The target was the LpdD-like chaperone-like domain-containing protein.

Target sequence: MATFEVTEYGYSIQVQVDYIGADLFIQLTGGSHPHIGTVTTYCKENADKQVVRFPSHSGRFHKDDVLADVLLEEIAELLPQNCVITSGVHVDGISKEQIAGAFEMTKELASKIGTWLKIEKSPISHPKYQTIN

Starting nanobody, numbered sequentially along the chain: QVQLQESGGGLVQAGGSLRLSCTTSGRTSFIELMSWFRQAPGEEREFVGAIRVRDGSTYYADSVKGRFTISRDNAKNTFYLQMNSLKTEDTAVYYCAASFNATTIEADYIRYWGQGTQVTVSS

Predicted starting complex, target first:
């Protein structure tokens, strides 16, 4: 497991990254009220991406998956297998500058994840299977 | 990354028609939505319409419904905006936009834009 954080534009975005076997689980959170607004799945084998968006209190869906897209765009070629990204960034009264900043900060986090992936290969060794006699 | 290039803008009389083209290149396999926006001087960008890449379904702003049609040429990585029954209020710079999310039509959340093409509708 690794954690990276960037603080600019008056708030922070954090990412937690962990292997589940050869698959990657990523939690992207930020601002004053970290949450799970969206879940993005990516299958490396066929490049298939799917997104689930949870409703907000107003009944509108979250748009946090645009930040997950930034991560995936930068790291997709480095992924060993499947990837799940949860995303939930909330800044009260977010400005246009802070929206643009979220993309910049997430791209910096993606670069850190990419470096980590090149150094820290999956910690899971292949299981040994016993032959039944 | 994705590059977008618009073409087909120009001067046209009210009531006339014009077709804009948007050619995509780069990492186009992640594109889920192609959109058209427009911006008049001193105003913010306004959504015009969009087409979903996977199923070809289209969505239009109320101000252009029935007059504008978005289509795709699968063979050329090209998307079109057919503008009919043009009005002087349609005068704007028109932008092609790409999103990796099939529902993202808010300009502030879109990362990939063309440079824009001017459409001028004279009375």
């Amino acid at each position: 497991m690794a954690t990276f954080e960037v603080t600019e534009y008056g708030y922070s975005i954090q990412v937690q990254v962990d292997y589940i076997g050869a698959d990657l689980f990523i939690q992207l959170t930020g601002g004053s009220h970290p949450h799970i607004g969206t879940v993005t799945t990516y299958c490396k084998e066929n490049a298939d991406k799917q997104v689930v968006r949870f409703p907000s209190h107003s009944g509108r869906f979250h748009k946090d998956d645009v930040l997950a897209d930034v991560l995936l765009e930068e790291i997709a070629e480095l992924l060993p297998q499947n990837c799940v990204i949860t995303s939930g960034v909330h800044v009260d009264g977010i400005s246009k500058e802070q929206i643009a900043g979220a993309f910049e900060m997430t791209k910096e986090l993606a670069s850190k994840i990419g470096t980590w992936l090149k150094i820290e290969k999956s910690p899971i060794s292949h299981p040994k299977y016993q032959t039944i006699n | 990354q994705v590059q977008l290039q618009e073409s087909g803008g120009g001067l046209v009389q009210a009531g006339g028609s014009l077709r804009l083209s948007c050619t995509t290149s780069g990492r186009t396999s992640f594109i889920e939505l192609m959109s058209w926006f427009r911006q008049a001087p001193g105003e913010e960008r306004e959504f015009v319409g969009a087409i979903r890449v996977r199923d070809g379904s289209t969505y239009y702003a109320d101000s252009v419904k029935g007059r504008f049609t978005i289509s795709r040429d699968n063979a050329k990585n090209t998307f079109y905006l057919q503008m009919n029954s043009l009005k002087t209020e349609d005068t704007a710079v028109y932008y092609c936009a790409a999103s990796f999310n099939a529902t993202t039509i808010e300009a502030d959340y879109i990362r990939y834009w063309g440079q824009g093409t001017q459409v001028t509708v004279s009375s």

All structures and binding outcomes described here were predicted by a model rather than measured.

The first round made the swap R111→K in the binder's CDR3, and our calculations indicated that it strongly disfavored complex formation. R111 had rested against the target's V70 and F103 and formed a salt bridge with its E73. With lysine, the model could not place the binder reliably. Since lysine keeps the positive charge, arginine's longer reach or broad, flat tip probably mattered too.

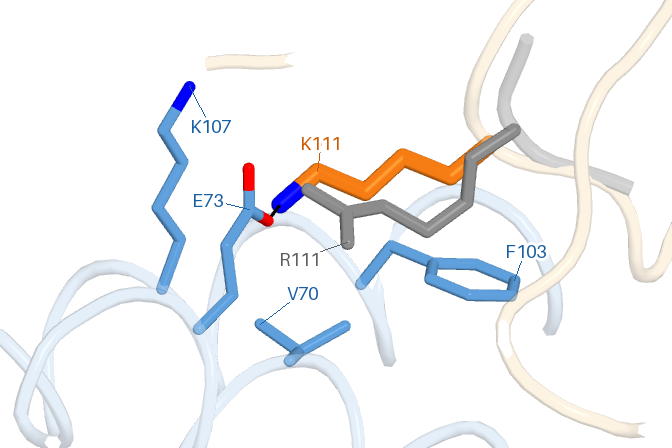
R111→K, with the old side chain in gray, the new one in orange, and target residues V70, E73, F103 and K107 in blue. Only one of the repeated predictions is pictured each time, with dashes for its possible hydrogen bonds; the text follows the consensus of the predictions, so the two can differ.

When F100→M/R111→G was introduced into the starting design, the prediction was much looser binding, with no dependable docking position. In CDR3, F100 had lain against the target's D69 and made a backbone hydrogen bond to its K49. Methionine could in principle keep that bond, whereas glycine removes the whole R111 side chain and makes the loop more flexible. Glycine was the likelier culprit, but the pair did not isolate it.

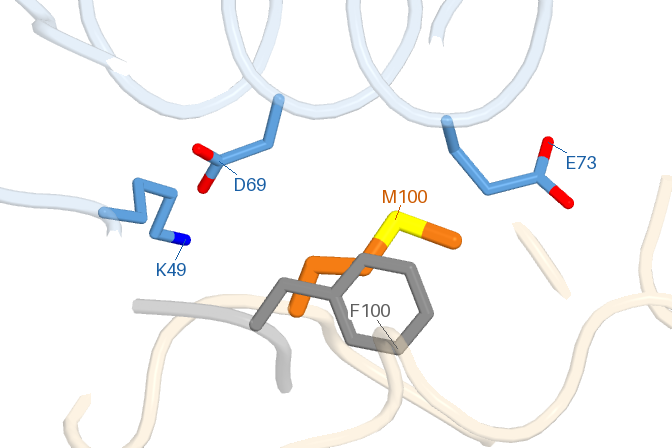
F100→M, shown with target residues K49, D69 and E73.

With Y109→E in CDR3, the modelled complex seemed far more loosely bound. The tyrosine had leaned on the target's K63 and I99, and its replacement left no convincing bound arrangement. Glutamate near a lysine might look attractive, but this spot appeared to need a broad ring more than a complementary charge.

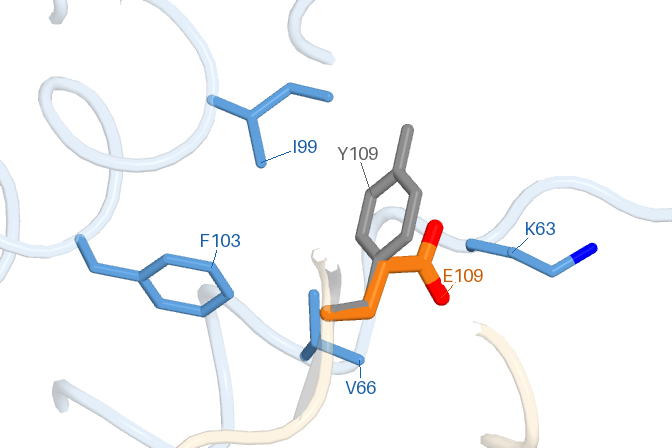
Y109→E laid onto the earlier design's pose, with target residues K63, V66, I99 and F103.

The predicted grip of the N101→E variant loosened sharply, and its position on the target became uncertain. N101, in CDR3, had hydrogen bonded to the target's D65. Asparagine can donate a hydrogen bond to a carboxylate, while glutamate normally cannot, and the added negative charge was probably repelled by the target's D65 and D69.

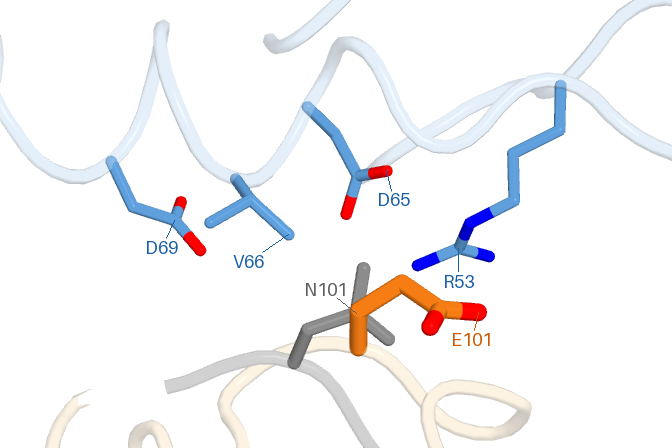
N101→E beside target residues R53, D65, V66 and D69.

There was reason to expect that R27→L/F30→L, both in CDR1, made binding much weaker. R27 had formed a salt bridge with the target's E77, and F30 had touched its Y42. Leucine supplies neither a charge nor an aromatic ring, so either loss could have mattered. No trustworthy complex emerged, and the starting sequence remained the best design so far.

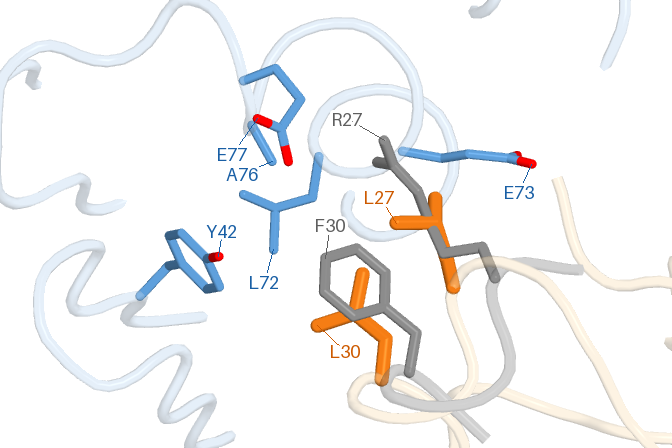
R27→L/F30→L, with target residues Y42, L72, E73, A76 and E77.

Our calculations indicated that F100→N favored complex formation. Asparagine kept the backbone hydrogen bond to the target's K49 and the contact with its D69, and added a hydrogen bond to its E73. A small polar donor plausibly suited this acidic patch better than a hydrophobic ring. Elsewhere, the binder's F30 gained contact with target E73 and A76, and its E32 with target K49, although its R111 let go of target V70 and E73. This became the best design so far, and N100 was carried forward.

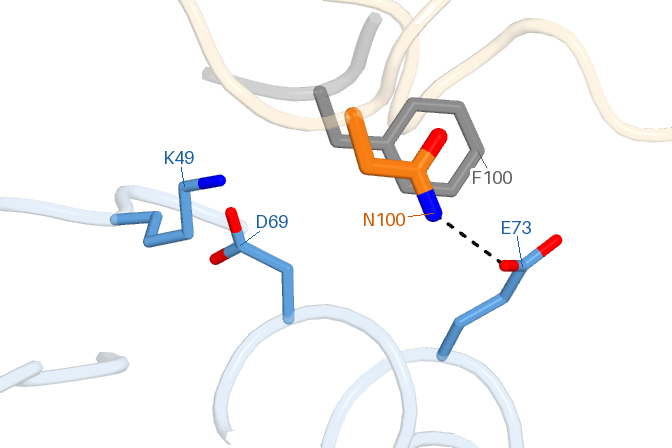
F100→N among target residues K49, D69 and E73.

When E32→W/N100→R was added to that design, what we saw was far looser predicted binding and no reliable placement. E32, in CDR1, had formed a salt bridge with the target's K49, which tryptophan cannot reproduce. Arginine at binder position 100 matched the charge of the acidic patch but may have been too long for it. The two effects could not be separated.

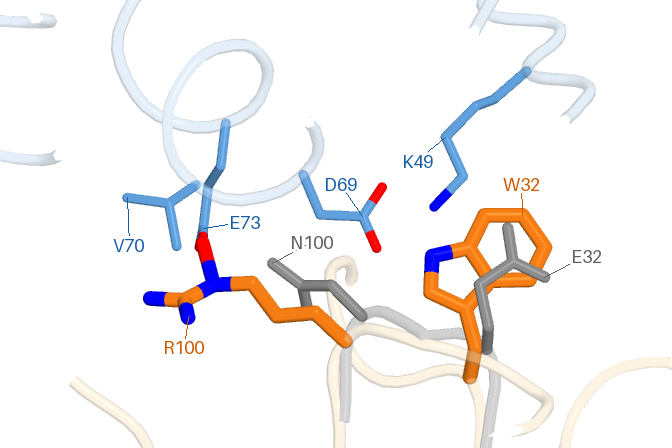
E32→W/N100→R, shown with target residues K49, D69, V70 and E73.

With T104→W/R111→W in CDR3, the computed complex seemed much more loosely bound. In the best design so far, T104 only grazed the target's V66, and R111 lay against its F103. Two large rings offered more surface to bury, yet the model found no clear way to dock them. Crowding or the loss of arginine's charge might have been responsible.

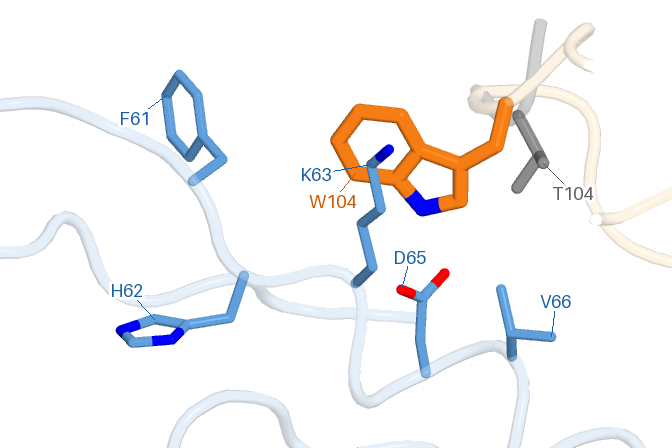
T104→W beside target residues F61, H62, K63, D65 and V66.

The modelled grip of the N100→E/D108→N variant loosened greatly, leaving no dependable structure to inspect. N100 had hydrogen bonded to the target's E73, and glutamate would put a negative charge near both that residue and target D69. Neutralizing D108, also in CDR3, removed the charge behind its salt bridge with the target's K96. Both swaps plausibly worsened the electrostatic match.

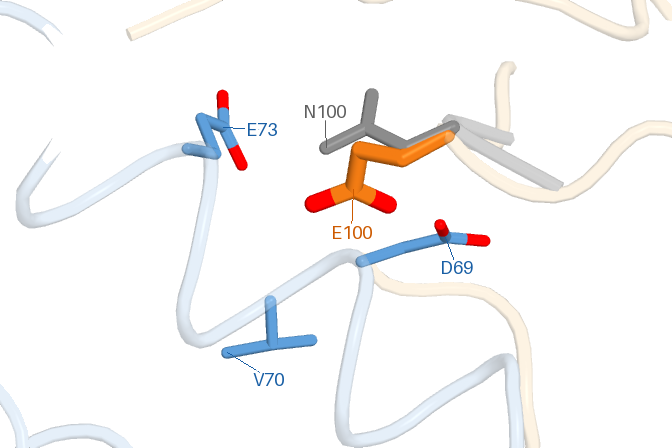
N100→E, with target residues D69, V70 and E73.

There was reason to expect that E106→W made binding far weaker. This CDR3 glutamate only brushed the target's K63 in the best design so far, so its contacts did not explain why the variant could no longer be placed with confidence. It had formed a salt bridge with that lysine in the starting design, hinting that its charge was useful.

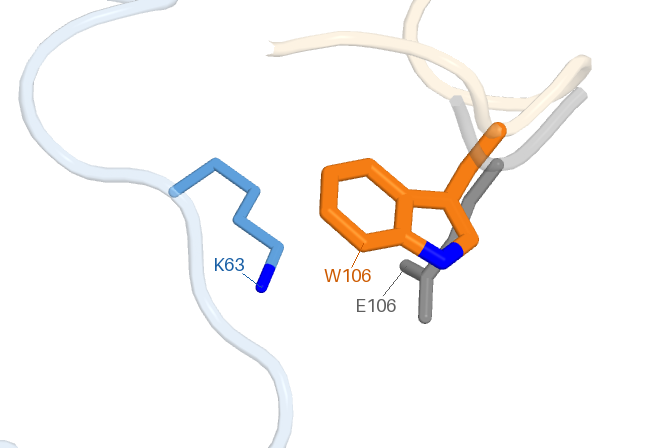
E106→W next to target residue K63.

Our calculations indicated that Y112→P was roughly neutral toward complex formation. The tyrosine, at the end of CDR3, had hydrogen bonded to the target's E73, while proline made no lasting contact. That bond appeared dispensable, perhaps because other binder residues also engaged E73. The swap was not kept.

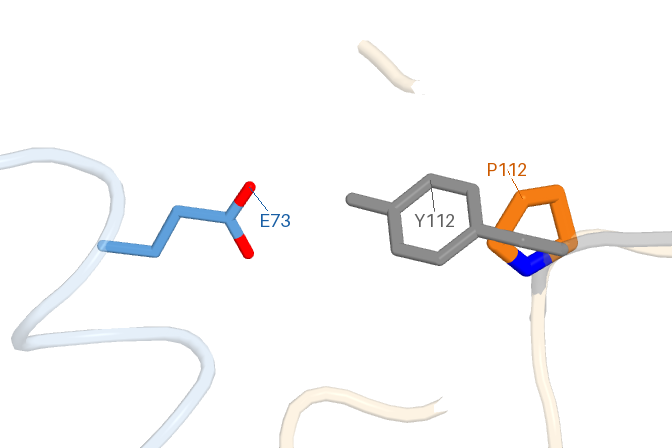
Y112→P next to target residue E73.

When N100→H was introduced, the prediction was looser binding. Histidine preserved the backbone bond to the target's K49 and touched its D69 and E73, but the hydrogen bond to E73 disappeared. The binder's N101 gained a hydrogen bond to target R53 and lost one to target D69. Its R54 also lost a salt bridge with target D48, and its E32 lost packing against target K49. The bulkier ring seemed to disturb a network that asparagine fitted, so N100 stayed.

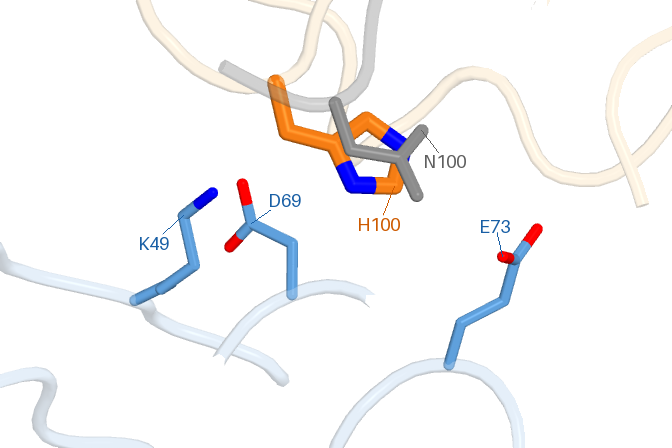
N100→H among target residues K49, D69 and E73.

With D108→W, the predicted complex seemed far more loosely bound and had no well-defined geometry. The aspartate had sat against the target's K96 and paired with its charge. Tryptophan removed the negative charge and added considerable bulk, suggesting that a small acidic side chain suited this position.

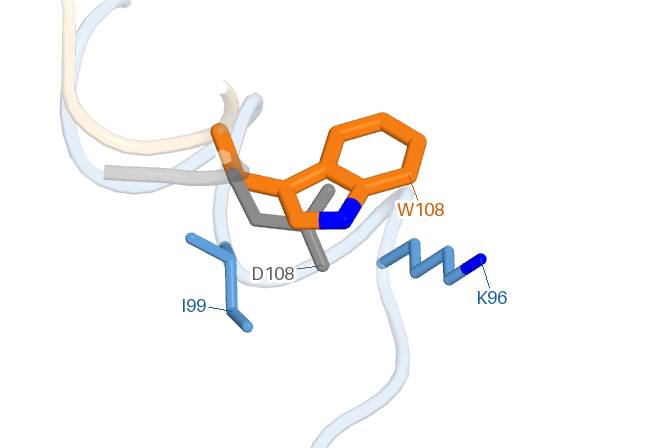
D108→W, shown with target residues K96 and I99.

The computed grip of the R27→H variant loosened. In the best design so far, R27 hydrogen bonded to the backbone of the target's E73. Histidine made no persistent contact, probably because it was too short to reach. The binder's R111 regained its contact with target V70 and its salt bridge with target E73, but this did not make up the difference, and R27 was retained.

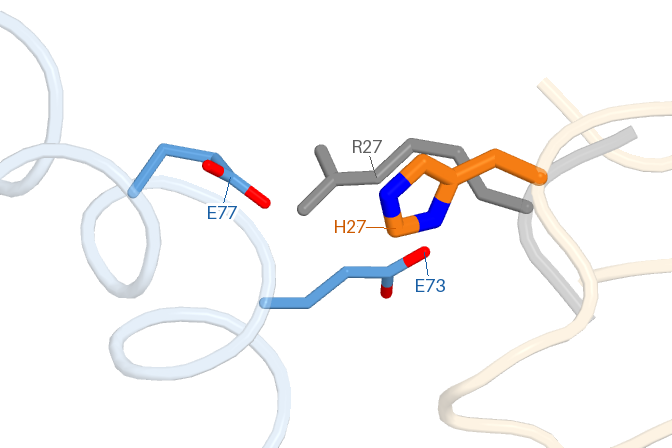
R27→H beside target residues E73 and E77.

There was reason to expect that Y109→M made binding much weaker. Methionine is hydrophobic and might have taken over tyrosine's contacts with the target's K63 and I99, yet no credible complex resulted. Together with the earlier glutamate swap, this suggested that a flexible chain could not stand in for a flat aromatic face here.

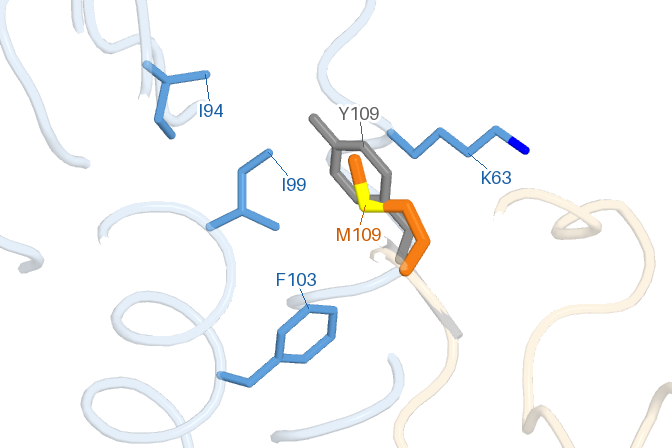
Y109→M, with target residues K63, I94, I99 and F103.

Our calculations indicated that R54→N/N101→D strongly disfavored complex formation, leaving the binder's placement unresolved. R54, in CDR2, had formed a salt bridge with the target's D48 and hydrogen bonded to the backbone of its K49. N101 had hydrogen bonded to the target's D65 and D69 while touching its V66. Aspartate probably repelled those acids, as was proposed for glutamate, though losing R54 may also have contributed.

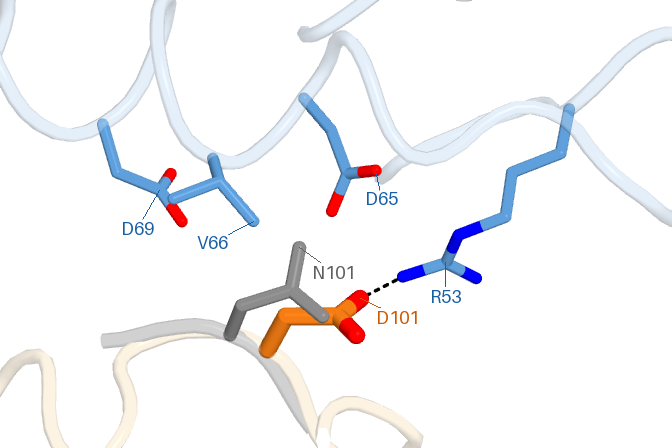
N101→D beside target residues R53, D65, V66 and D69.

When R54→K/Y109→W was introduced, what we saw was tighter predicted binding. K54 kept the hydrogen bond to the backbone of target K49 but gave up the salt bridge with target D48. W109 kept tyrosine's contacts with the target's K63 and I99 and also reached its V66 and F103. The binder's R111 recovered target V70 and E73, while its E32 lost packing against target K49. Wider coverage of a hydrophobic patch by the larger ring was a plausible cause, although neither swap was tested alone. Both were carried forward in the new best design so far.

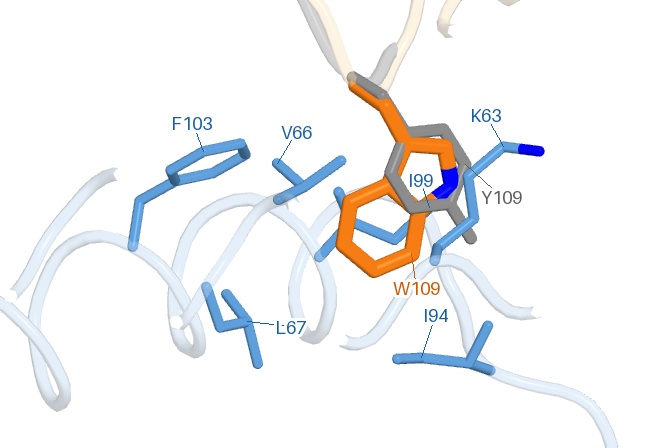
Y109→W among target residues K63, V66, L67, I94, I99 and F103.

With E106→Y/R111→L, the modelled complex seemed far more loosely bound. E106 had rested on the target's K63 and formed a salt bridge with it, whereas tyrosine found no steady partner. Leucine still touched the target's F103 but lost its V70 and the salt bridge with its E73. Removing arginine also took a like charge away from the target's K107, but any relief was apparently outweighed by the lost contacts. Neither swap was kept.

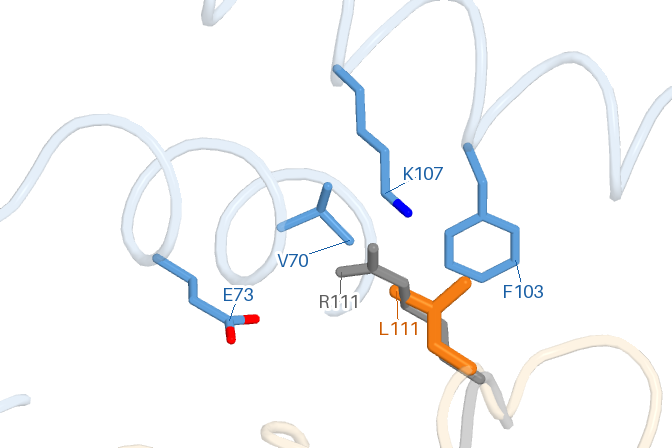
R111→L, shown with target residues V70, E73, F103 and K107.

The best design overall carried R54→K/F100→N/Y109→W. It was predicted to bind far better than the starting nanobody, with moderate confidence in the modelled interface.

Final sequence: QVQLQESGGGLVQAGGSLRLSCTTSGRTSFIELMSWFRQAPGEEREFVGAIRVKDGSTYYADSVKGRFTISRDNAKNTFYLQMNSLKTEDTAVYYCAASNNATTIEADWIRYWGQGTQVTVSS

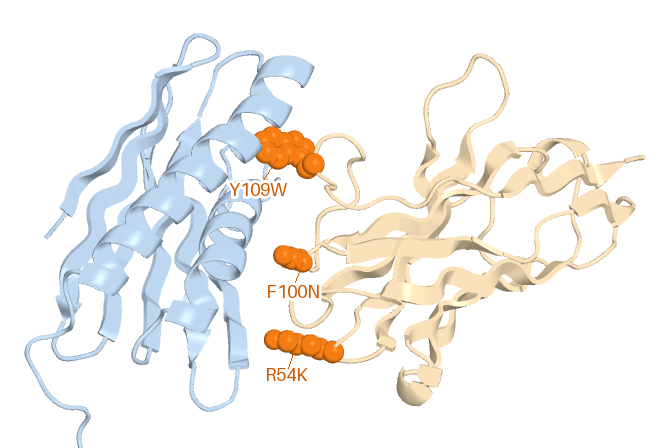
The whole final complex, with the target in pale blue, the binder in pale orange, and the side chains that differ from the start as orange spheres.

Against this target, the predictions favored an interface carried mainly by CDR3. Facing the target's acidic D65, D69 and E73, they favored compact, neutral hydrogen bond donors, with asparagine at binder positions 100 and 101. At binder position 109 they favored a large aromatic ring, and tryptophan there covered the target's K63, V66, I99 and F103. Arginine was preferred at binder position 111, where it could combine packing on target V70 and F103 with a salt bridge to target E73.

Around that core, the favored design placed acids near the target's lysines: binder E106 by target K63, binder D108 and framework E44 by target K96, and binder E32 by target K49. Of these, E44 was never varied and E32 changed only in a pair. CDR1 also supplied the long reach of R27 and the ring of F30. Binder position 54 accepted lysine alongside W109, and position 112 tolerated proline.

The predictions argued against putting acids opposite the target's acidic patch, replacing the binder's N100 with a ring, removing the ring at its position 109, shortening its R27 or R111, or trading its E106 or D108 for bulky aromatics. Added bulk appeared in a favored design only where an existing ring already faced hydrophobic target surface.